The target was a PTS EIIB type-4 domain-containing protein from Erysipelotrichaceae, and the sequence used may represent a single domain of it. Its binding site joined an exposed helix to a neighbouring patch of strands and helix, where nonpolar side chains were bordered by mostly basic ones.

Target sequence: MIVQLRIDERLIHGQITTAWSRFLDVSRIVVASDKLAKDPLTTQTLLMSAPAGKKVAVKTIPDAIKLLSDPRVDTVRVLIIVDNPKDAVALVKALPISEVNVANYVKKKSANKVNLTRGVNSDPEDLVYFKELAQIGGHVFSQLIPSNPSENFAEIVSKL

Starting binder, a helical minibinder of 63 residues: MSETIVLMLVPAALAYGNDEAGKKKLRRLAKKYKAEKDPKKKEKIGDKVMKQVNKVLNKAWLS

In silico complex, binder last:
């Protein structure tokens, strides 16, 4: 069962990712990134450094869809992490995802970015995908850590 | 397919994998890859190696 899709441009961030995996009671993590999945050093590091009792997979977007379409996924609790809203939309269209956390997307090098909420900026191109995500993602919220208040991201985007 | 990518991910799949038949196939494909000198044939074997890496890793993740 896919418990949450998380957008975090840092992908796995130590204590934050561990806190979410415990809070959500997930045993499986998928990092979905075409760029990262083609980086053998980072892939090897992530596979070998999975927290005790957690299994990590690093996949391209197409390979993540294929893996997560396996019926055996229904018997485990899964957190999916992507680093951008375009890839999040692609996964929501292909998989049974009803919980989307827009957690962190600063995009430091973009010149035309607009602040949407704390830790989340968008340029015009990404905003198209954030707006689509708000329409199709079910419960679309922004929450960096489990102890923070959840913000209604779909409502934030609707006011733009 | 970069030879560096193949040579780094094969050891990871062998360490992480729990499917002994799948790992045996992966070792055989990796040996064939290393021995192949024709660049076109080597690339095709490399694709088979990477498919088997993914198969071994997926089975471990799903189990």
């Amino acid at each position: 069962m896919i418990v949450q899709l998380r957008i975090d441009e840092r992908l796995i961030h130590g204590q934050i990712t561990t806190a979410w995996s415990r809070f959500l009671d997930v045993s499986r993590i998928v990092v979905a990134s075409d760029k990262l999945a083609k980086d053998p050093l980072t892939t090897q590091t992530l596979l070998m450094s999975a927290p005790a009792g957690k299994k990590v997979a690093v996949k391209t977007i197409p390979d993540a869809i294929k893996l997560l379409s396996d019926p055996r996924v229904d018997t485990v609790r899964v957190l999916i992490i992507v680093d951008n809203p375009k890839d999040a939309v692609a996964l929501v269209k292909a998989l049974p995802i009803s919980e989307v956390n827009v957690a962190n997307y600063v995009k430091k090098k973009s010149a035309n970015k607009v602040n949407l909420t704390r830790g989340v900026n968008s340029d015009p191109e990404d905003l198209v995908y954030f707006k689509e995500l708000a329409q199709i993602g079910g419960h679309v919220f922004s929450q960096l850590i489990p102890s923070n208040p959840s913000e209604n991201f779909a409502e934030i985007v609707s006011k733009l | 397919m970069s030879e560096t990518i193949v040579l780094m991910l094969v050891p990871a799949a062998l360490a992480y994998g729990n499917d002994e038949a799948g790992k045996k196939k992966l070792r055989r494909l990796a040996k064939k890859y290393k021995a192949e000198k024709d660049p076109k044939k080597k690339e095709k074997i490399g694709d088979k190696v990477m498919k088997q890496v993914n198969k071994v890793l997926n089975k471990a993740w799903l189990s």

All structures and binding outcomes described here were computed, and none was measured.

At the start, the binder's first helix laid I5, M8 and L9 against the target helix around P40, while binder Y16 hydrogen-bonded to the backbone of target V56. Residues from L57 to S63, at the end of the binder's third helix and just beyond it, met a surface that included target R28, L47, K55, K59, L67 and R72. Each variant was built on the best design so far, the incumbent, and compared with it.

W61G, in the third helix, was predicted to bind far worse than the starting design. The tryptophan had rested against target R28, V30, K55, V56, A57, L67 and V78, with hydrogen bonds to R28 and to the backbone of I29 and K55. With glycine, the binder could not be placed reliably. Removing the large ring probably left this patch uncovered, and glycine may also have loosened the helix.

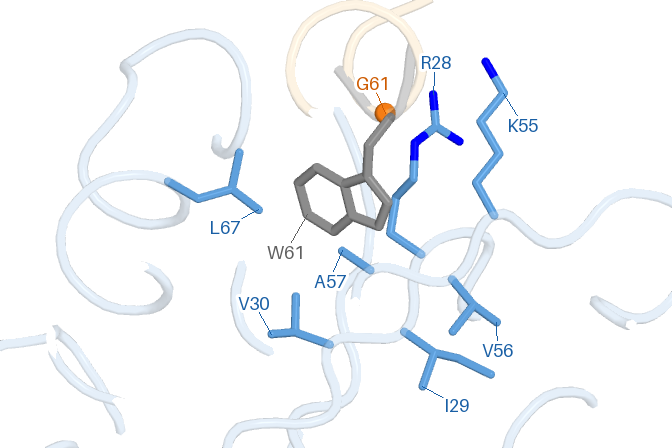
W61G is laid onto the earlier design's pose, with the old side chain in gray, the new residue in orange and target residues, including R28, V30, K55 and L67, in blue. In every panel, a dashed line is a polar contact in that particular model; only those that persist from model to model count as bonds in the text.

L9F, in the first helix, was predicted to bind better and became the incumbent. Leucine had touched target P40 and T43, and phenylalanine kept both while extending to K38 and D39. Elsewhere, binder M1 gained contact with target K38, and binder L57 lost target L47. The broader ring probably covered more of the target helix, and aromatic faces often sit well against proline.

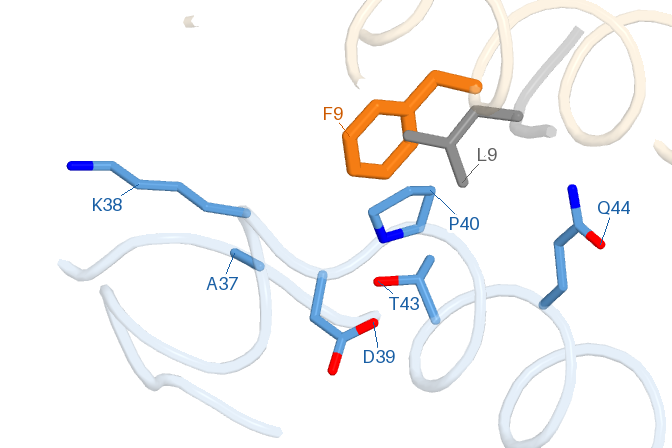
L9F is shown beside target K38, D39, P40 and T43.

Predicted binding was far worse for F9E + N58L. Binder F9 had covered the surface around target P40, while binder N58 had hydrogen-bonded to target K59 and leaned on L67. The variant had no dependable pose. A charge in place of the ring and the loss of a hydrogen-bonding amide were both plausible causes, but their effects could not be separated.

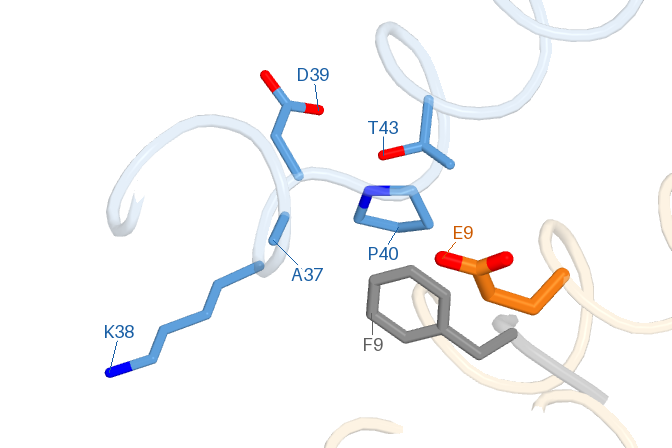
F9E is shown with target K38, D39, P40 and T43.

Y16L left predicted binding about the same and was not kept. In the incumbent, this first-helix tyrosine lay against target L47, and leucine did likewise. A medium-sized nonpolar side chain was apparently enough for that contact.

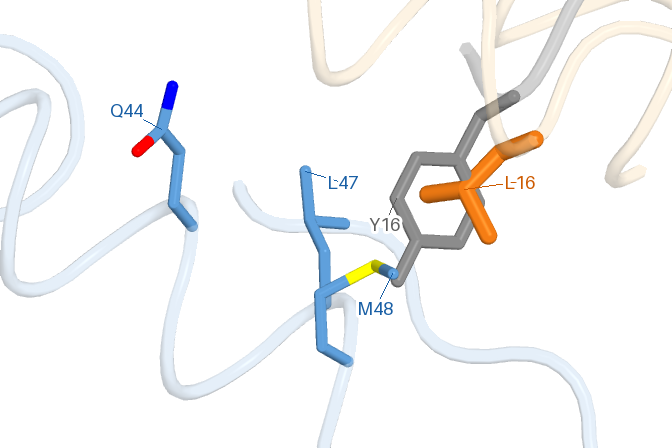
Y16L is shown near target Q44, L47 and M48.

With K59E, in its third helix, the binder was predicted to bind far better, and the substitution was carried forward. The lysine had made no lasting contact with the target, whereas glutamate formed a salt bridge with target R72. Binder N54 also gained a hydrogen bond to the target's own K59. Reversing the charge probably replaced repulsion with attraction along this basic edge of the site.

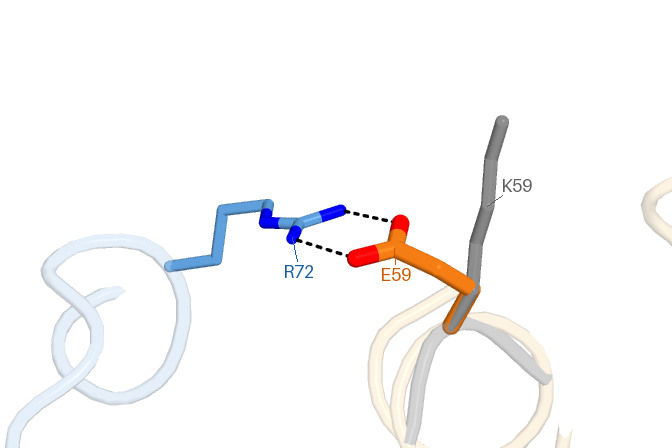
Binder substitution K59E is shown with target R72.

F9L + L62R was predicted to bind far worse. Binder F9 had spanned target K38, D39, P40 and T43, and binder L62, in the third helix, had nestled against target L67, D70 and R72. No trustworthy arrangement emerged for the variant. Arginine might have been repelled by target R72, but the simultaneous loss of the ring left its share of the damage unknown.

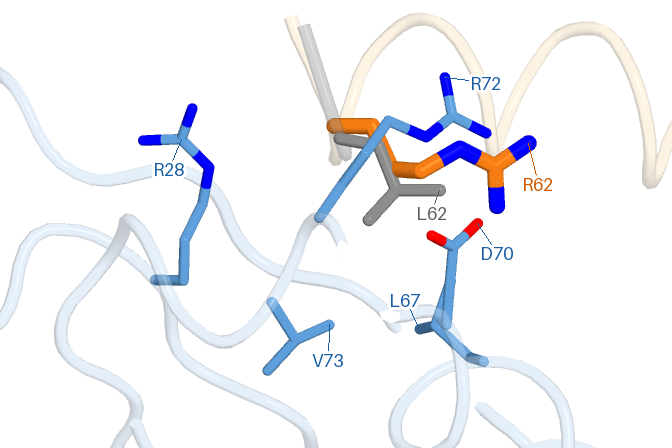
L62R is shown among target L67, D70, R72 and V73.

F9L alone was also predicted to bind far worse. Leucine retained target P40 and T43 but fell short of K38 and D39, and binder M1 lost target K38. Shrinking this side chain was therefore sufficient for a large loss, so the preceding result could not be pinned on L62R. The contacts did not explain why this loss exceeded the earlier gain from L9F.

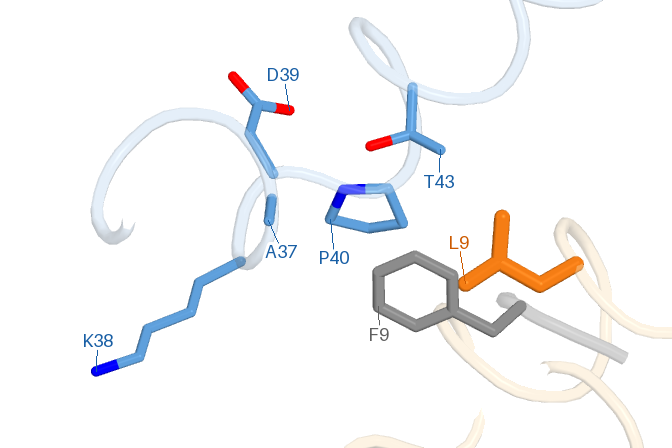
F9L is shown beside target K38, D39, P40 and T43.

At the binder's C-terminus, L62I + S63D made predicted binding far worse. Binder L62 had contacted target L67, D70 and R72, while S63 had hydrogen-bonded to target R28 and K55. The new complex was too uncertain for its contacts to be read. Aspartate might seem suited to such basic neighbours, but either it or the β-branched isoleucine could have disturbed the local fit.

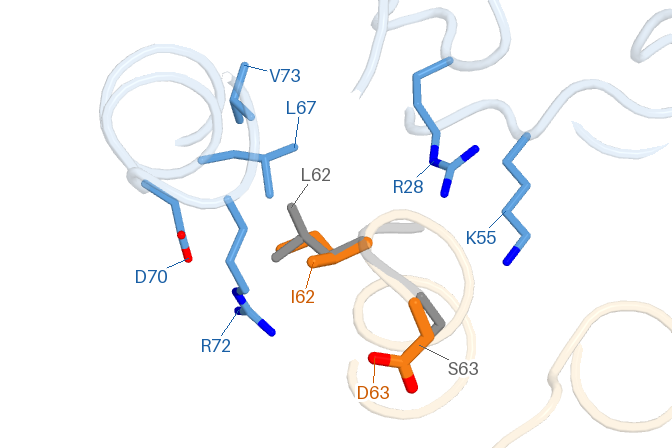
L62I + S63D is shown with target R28, K55, L67, D70 and R72.

The N58E variant was predicted to bind worse. Glutamate turned the asparagine's hydrogen bond with target K59 into a salt bridge and stayed against target L67. However, binder N54 lost its hydrogen bond to that same lysine, and binder M1 lost target K38. The new pair may have displaced an existing interaction, a reason to judge any salt bridge together with its neighbours.

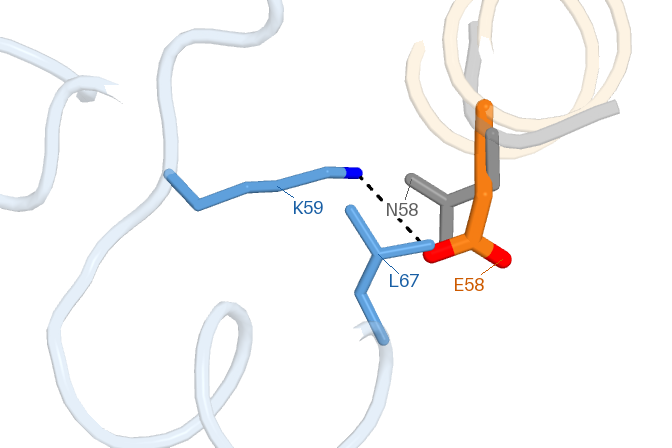
N58E is shown next to target K59 and L67.

W61I was predicted to bind far worse. Where tryptophan had bridged the target's strands and its L67, isoleucine yielded no reliable pose. Taken with the glycine result, this suggested that nonpolar character alone was insufficient, and that the site favored the indole's breadth and perhaps its ability to donate a hydrogen bond.

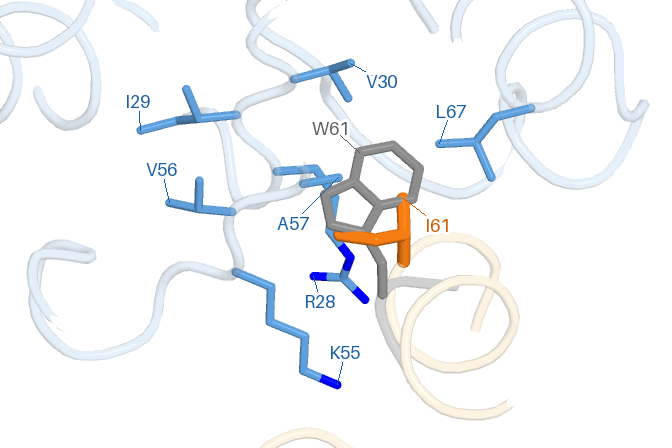
W61I is shown among target R28, V30, K55, A57 and L67.

A12I + Y16F, both in the first helix, was predicted to bind better and became the incumbent. Alanine had made no persistent contact, but isoleucine reached target P40 and Q44. Phenylalanine stayed on target L47 while giving up a hydrogen bond that the tyrosine had by then made to the backbone of target M48. Added packing at position 12 was a plausible source of the gain, although neither substitution was tried alone.

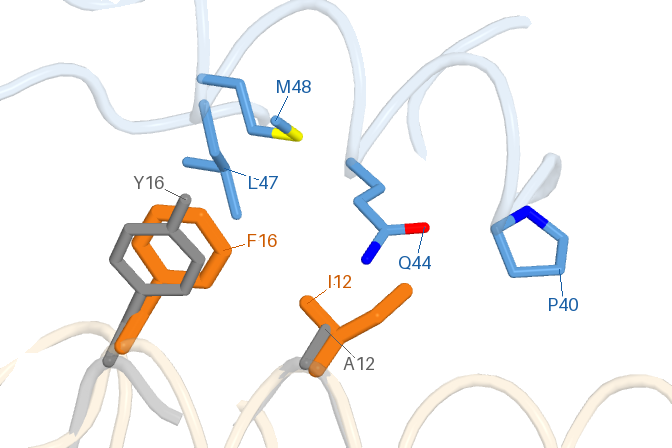
A12I + Y16F is shown with target P40, Q44, L47 and M48.

I5E made little difference to predicted binding, and isoleucine stayed. Both side chains touched target P40 from near the start of the first helix. Glutamate could presumably offer its methylene groups to the proline while leaving its charge in water.

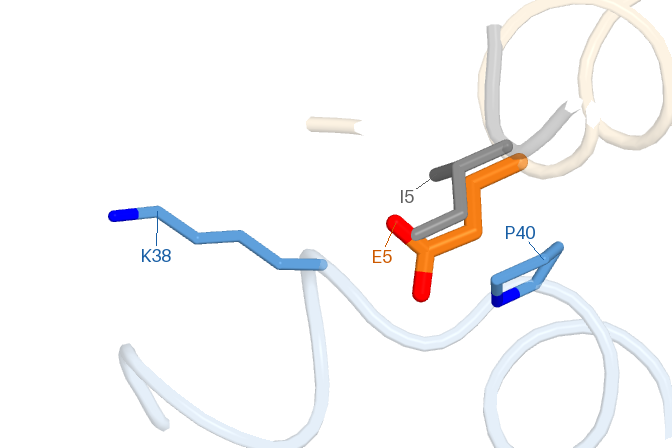
I5E is shown near target K38 and P40.

For F16W + R28K, predicted binding was far worse. Tryptophan added target M48 to the phenylalanine's contact with L47, but binder M8 shifted from target P40 to Q44, and binder M1 and F9 both lost target K38. Binder position 28, in the second helix, had no stable target contact with either side chain. The bulkier ring may have nudged the first helix out of place, though an effect of R28K could not be excluded.

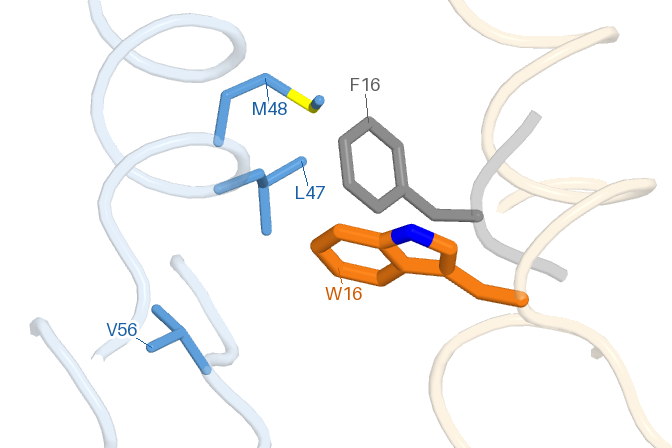
F16W is shown beside target L47, M48 and V56.

F9V was predicted to bind far worse. Phenylalanine had covered target K38, P40 and T43 in this incumbent, whereas valine reached only P40, and binder M1 again lost target K38. As with leucine, a smaller aliphatic side chain seemed unable to span the surface that the ring had covered.

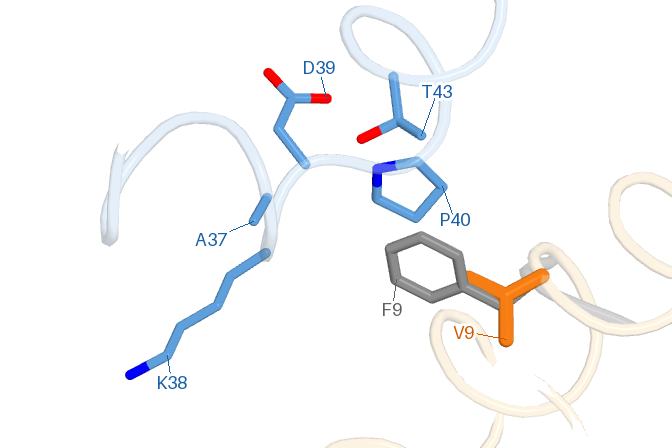
F9V is shown with target K38, P40 and T43.

E59D was predicted to bind about as well as the incumbent, which kept its glutamate. The shorter aspartate only grazed target R72 in place of the salt bridge. The earlier gain from K59E may therefore have owed more to removing a positive charge, or supplying a negative one nearby, than to a precisely formed ion pair.

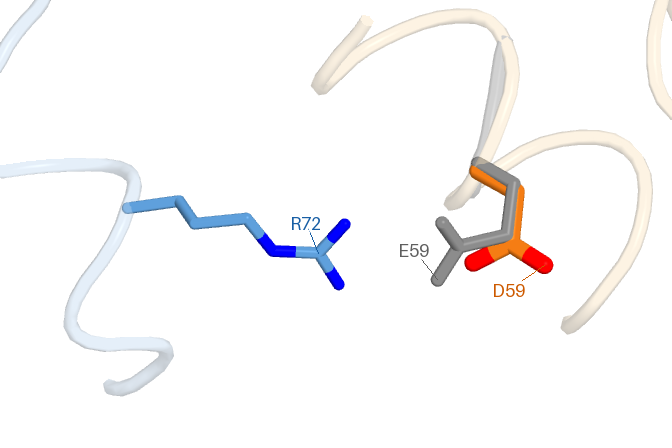
E59D is shown alongside target R72.

Predicted binding was essentially unchanged by L62F, so leucine remained. Phenylalanine preserved the contacts with target L67, D70 and R72, added V73, and hydrogen-bonded through its backbone to target R28. Meanwhile, binder W61 lost its own contact with target V73, suggesting that the larger ring partly took over surface already in use.

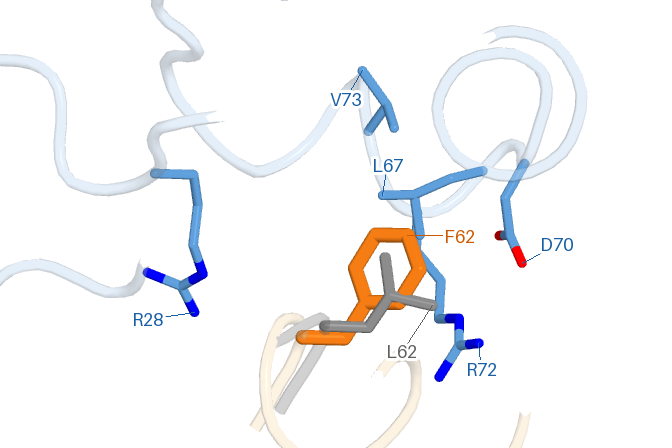
L62F is shown among target R28, L67, D70, R72 and V73.

I5V was predicted to bind about the same and was not adopted. Valine touched target P40 as isoleucine had. Together with the glutamate result, this pointed to a position with loose requirements for size and polarity.

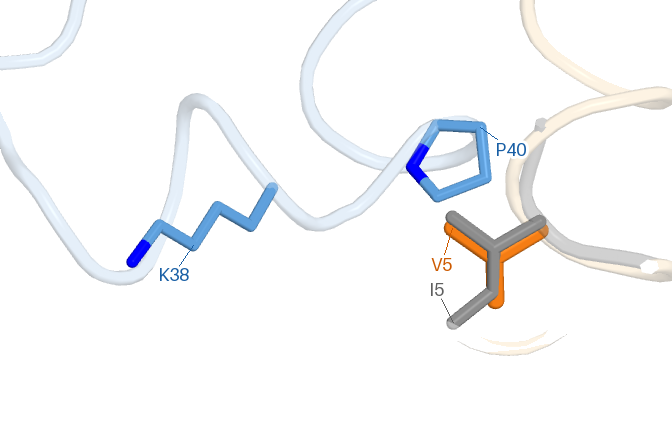
I5V is shown near target K38 and P40.

With F9D, the binder was predicted to bind far worse. Aspartate held none of the ring's contacts with target K38, P40 and T43. The losses also spread to its neighbours, as binder M1 parted from target K38, binder M8 from target L41, and binder I12 from target P40. A short, charged side chain is costly to remove from water, and here it probably unsettled the seating of the first helix.

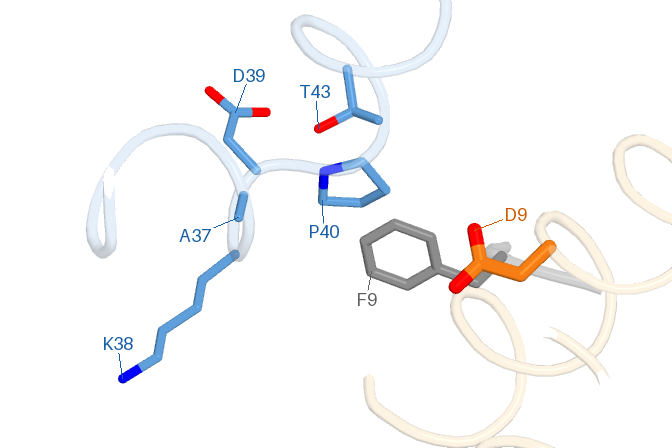
F9D is shown with target K38, D39, P40 and T43.

The best design overall carried L9F + A12I + Y16F + K59E. It was predicted to bind far better than the start, and its interface was modelled with confidence.

Final binder: MSETIVLMFVPIALAFGNDEAGKKKLRRLAKKYKAEKDPKKKEKIGDKVMKQVNKVLNEAWLS

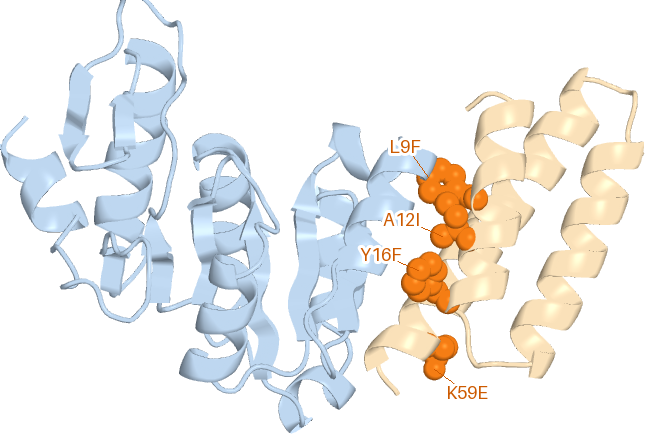
The whole final complex is shown with the target in pale blue, the binder in pale orange and the side chains that differ from the start as orange spheres.

The predictions favored a binder with two aromatic anchors: W61 against the target's strands and L67, and F9 against the target helix around P40. Every smaller or charged replacement tried at these positions appeared in a variant with far worse predicted binding. They also favored an acidic residue over lysine at binder position 59, near target R72, with glutamate and aspartate serving about equally. Along the first helix, they favored nonpolar I12 and F16 as a pair, while position 5 tolerated isoleucine, valine or glutamate. Near the binder's C-terminus, they preferred asparagine to glutamate at position 58 and accepted leucine or phenylalanine at 62. Besides loss of either anchor, the changes to avoid on this evidence were F16W + R28K and L62I + S63D, although in neither pair could the predicted loss be assigned to one substitution.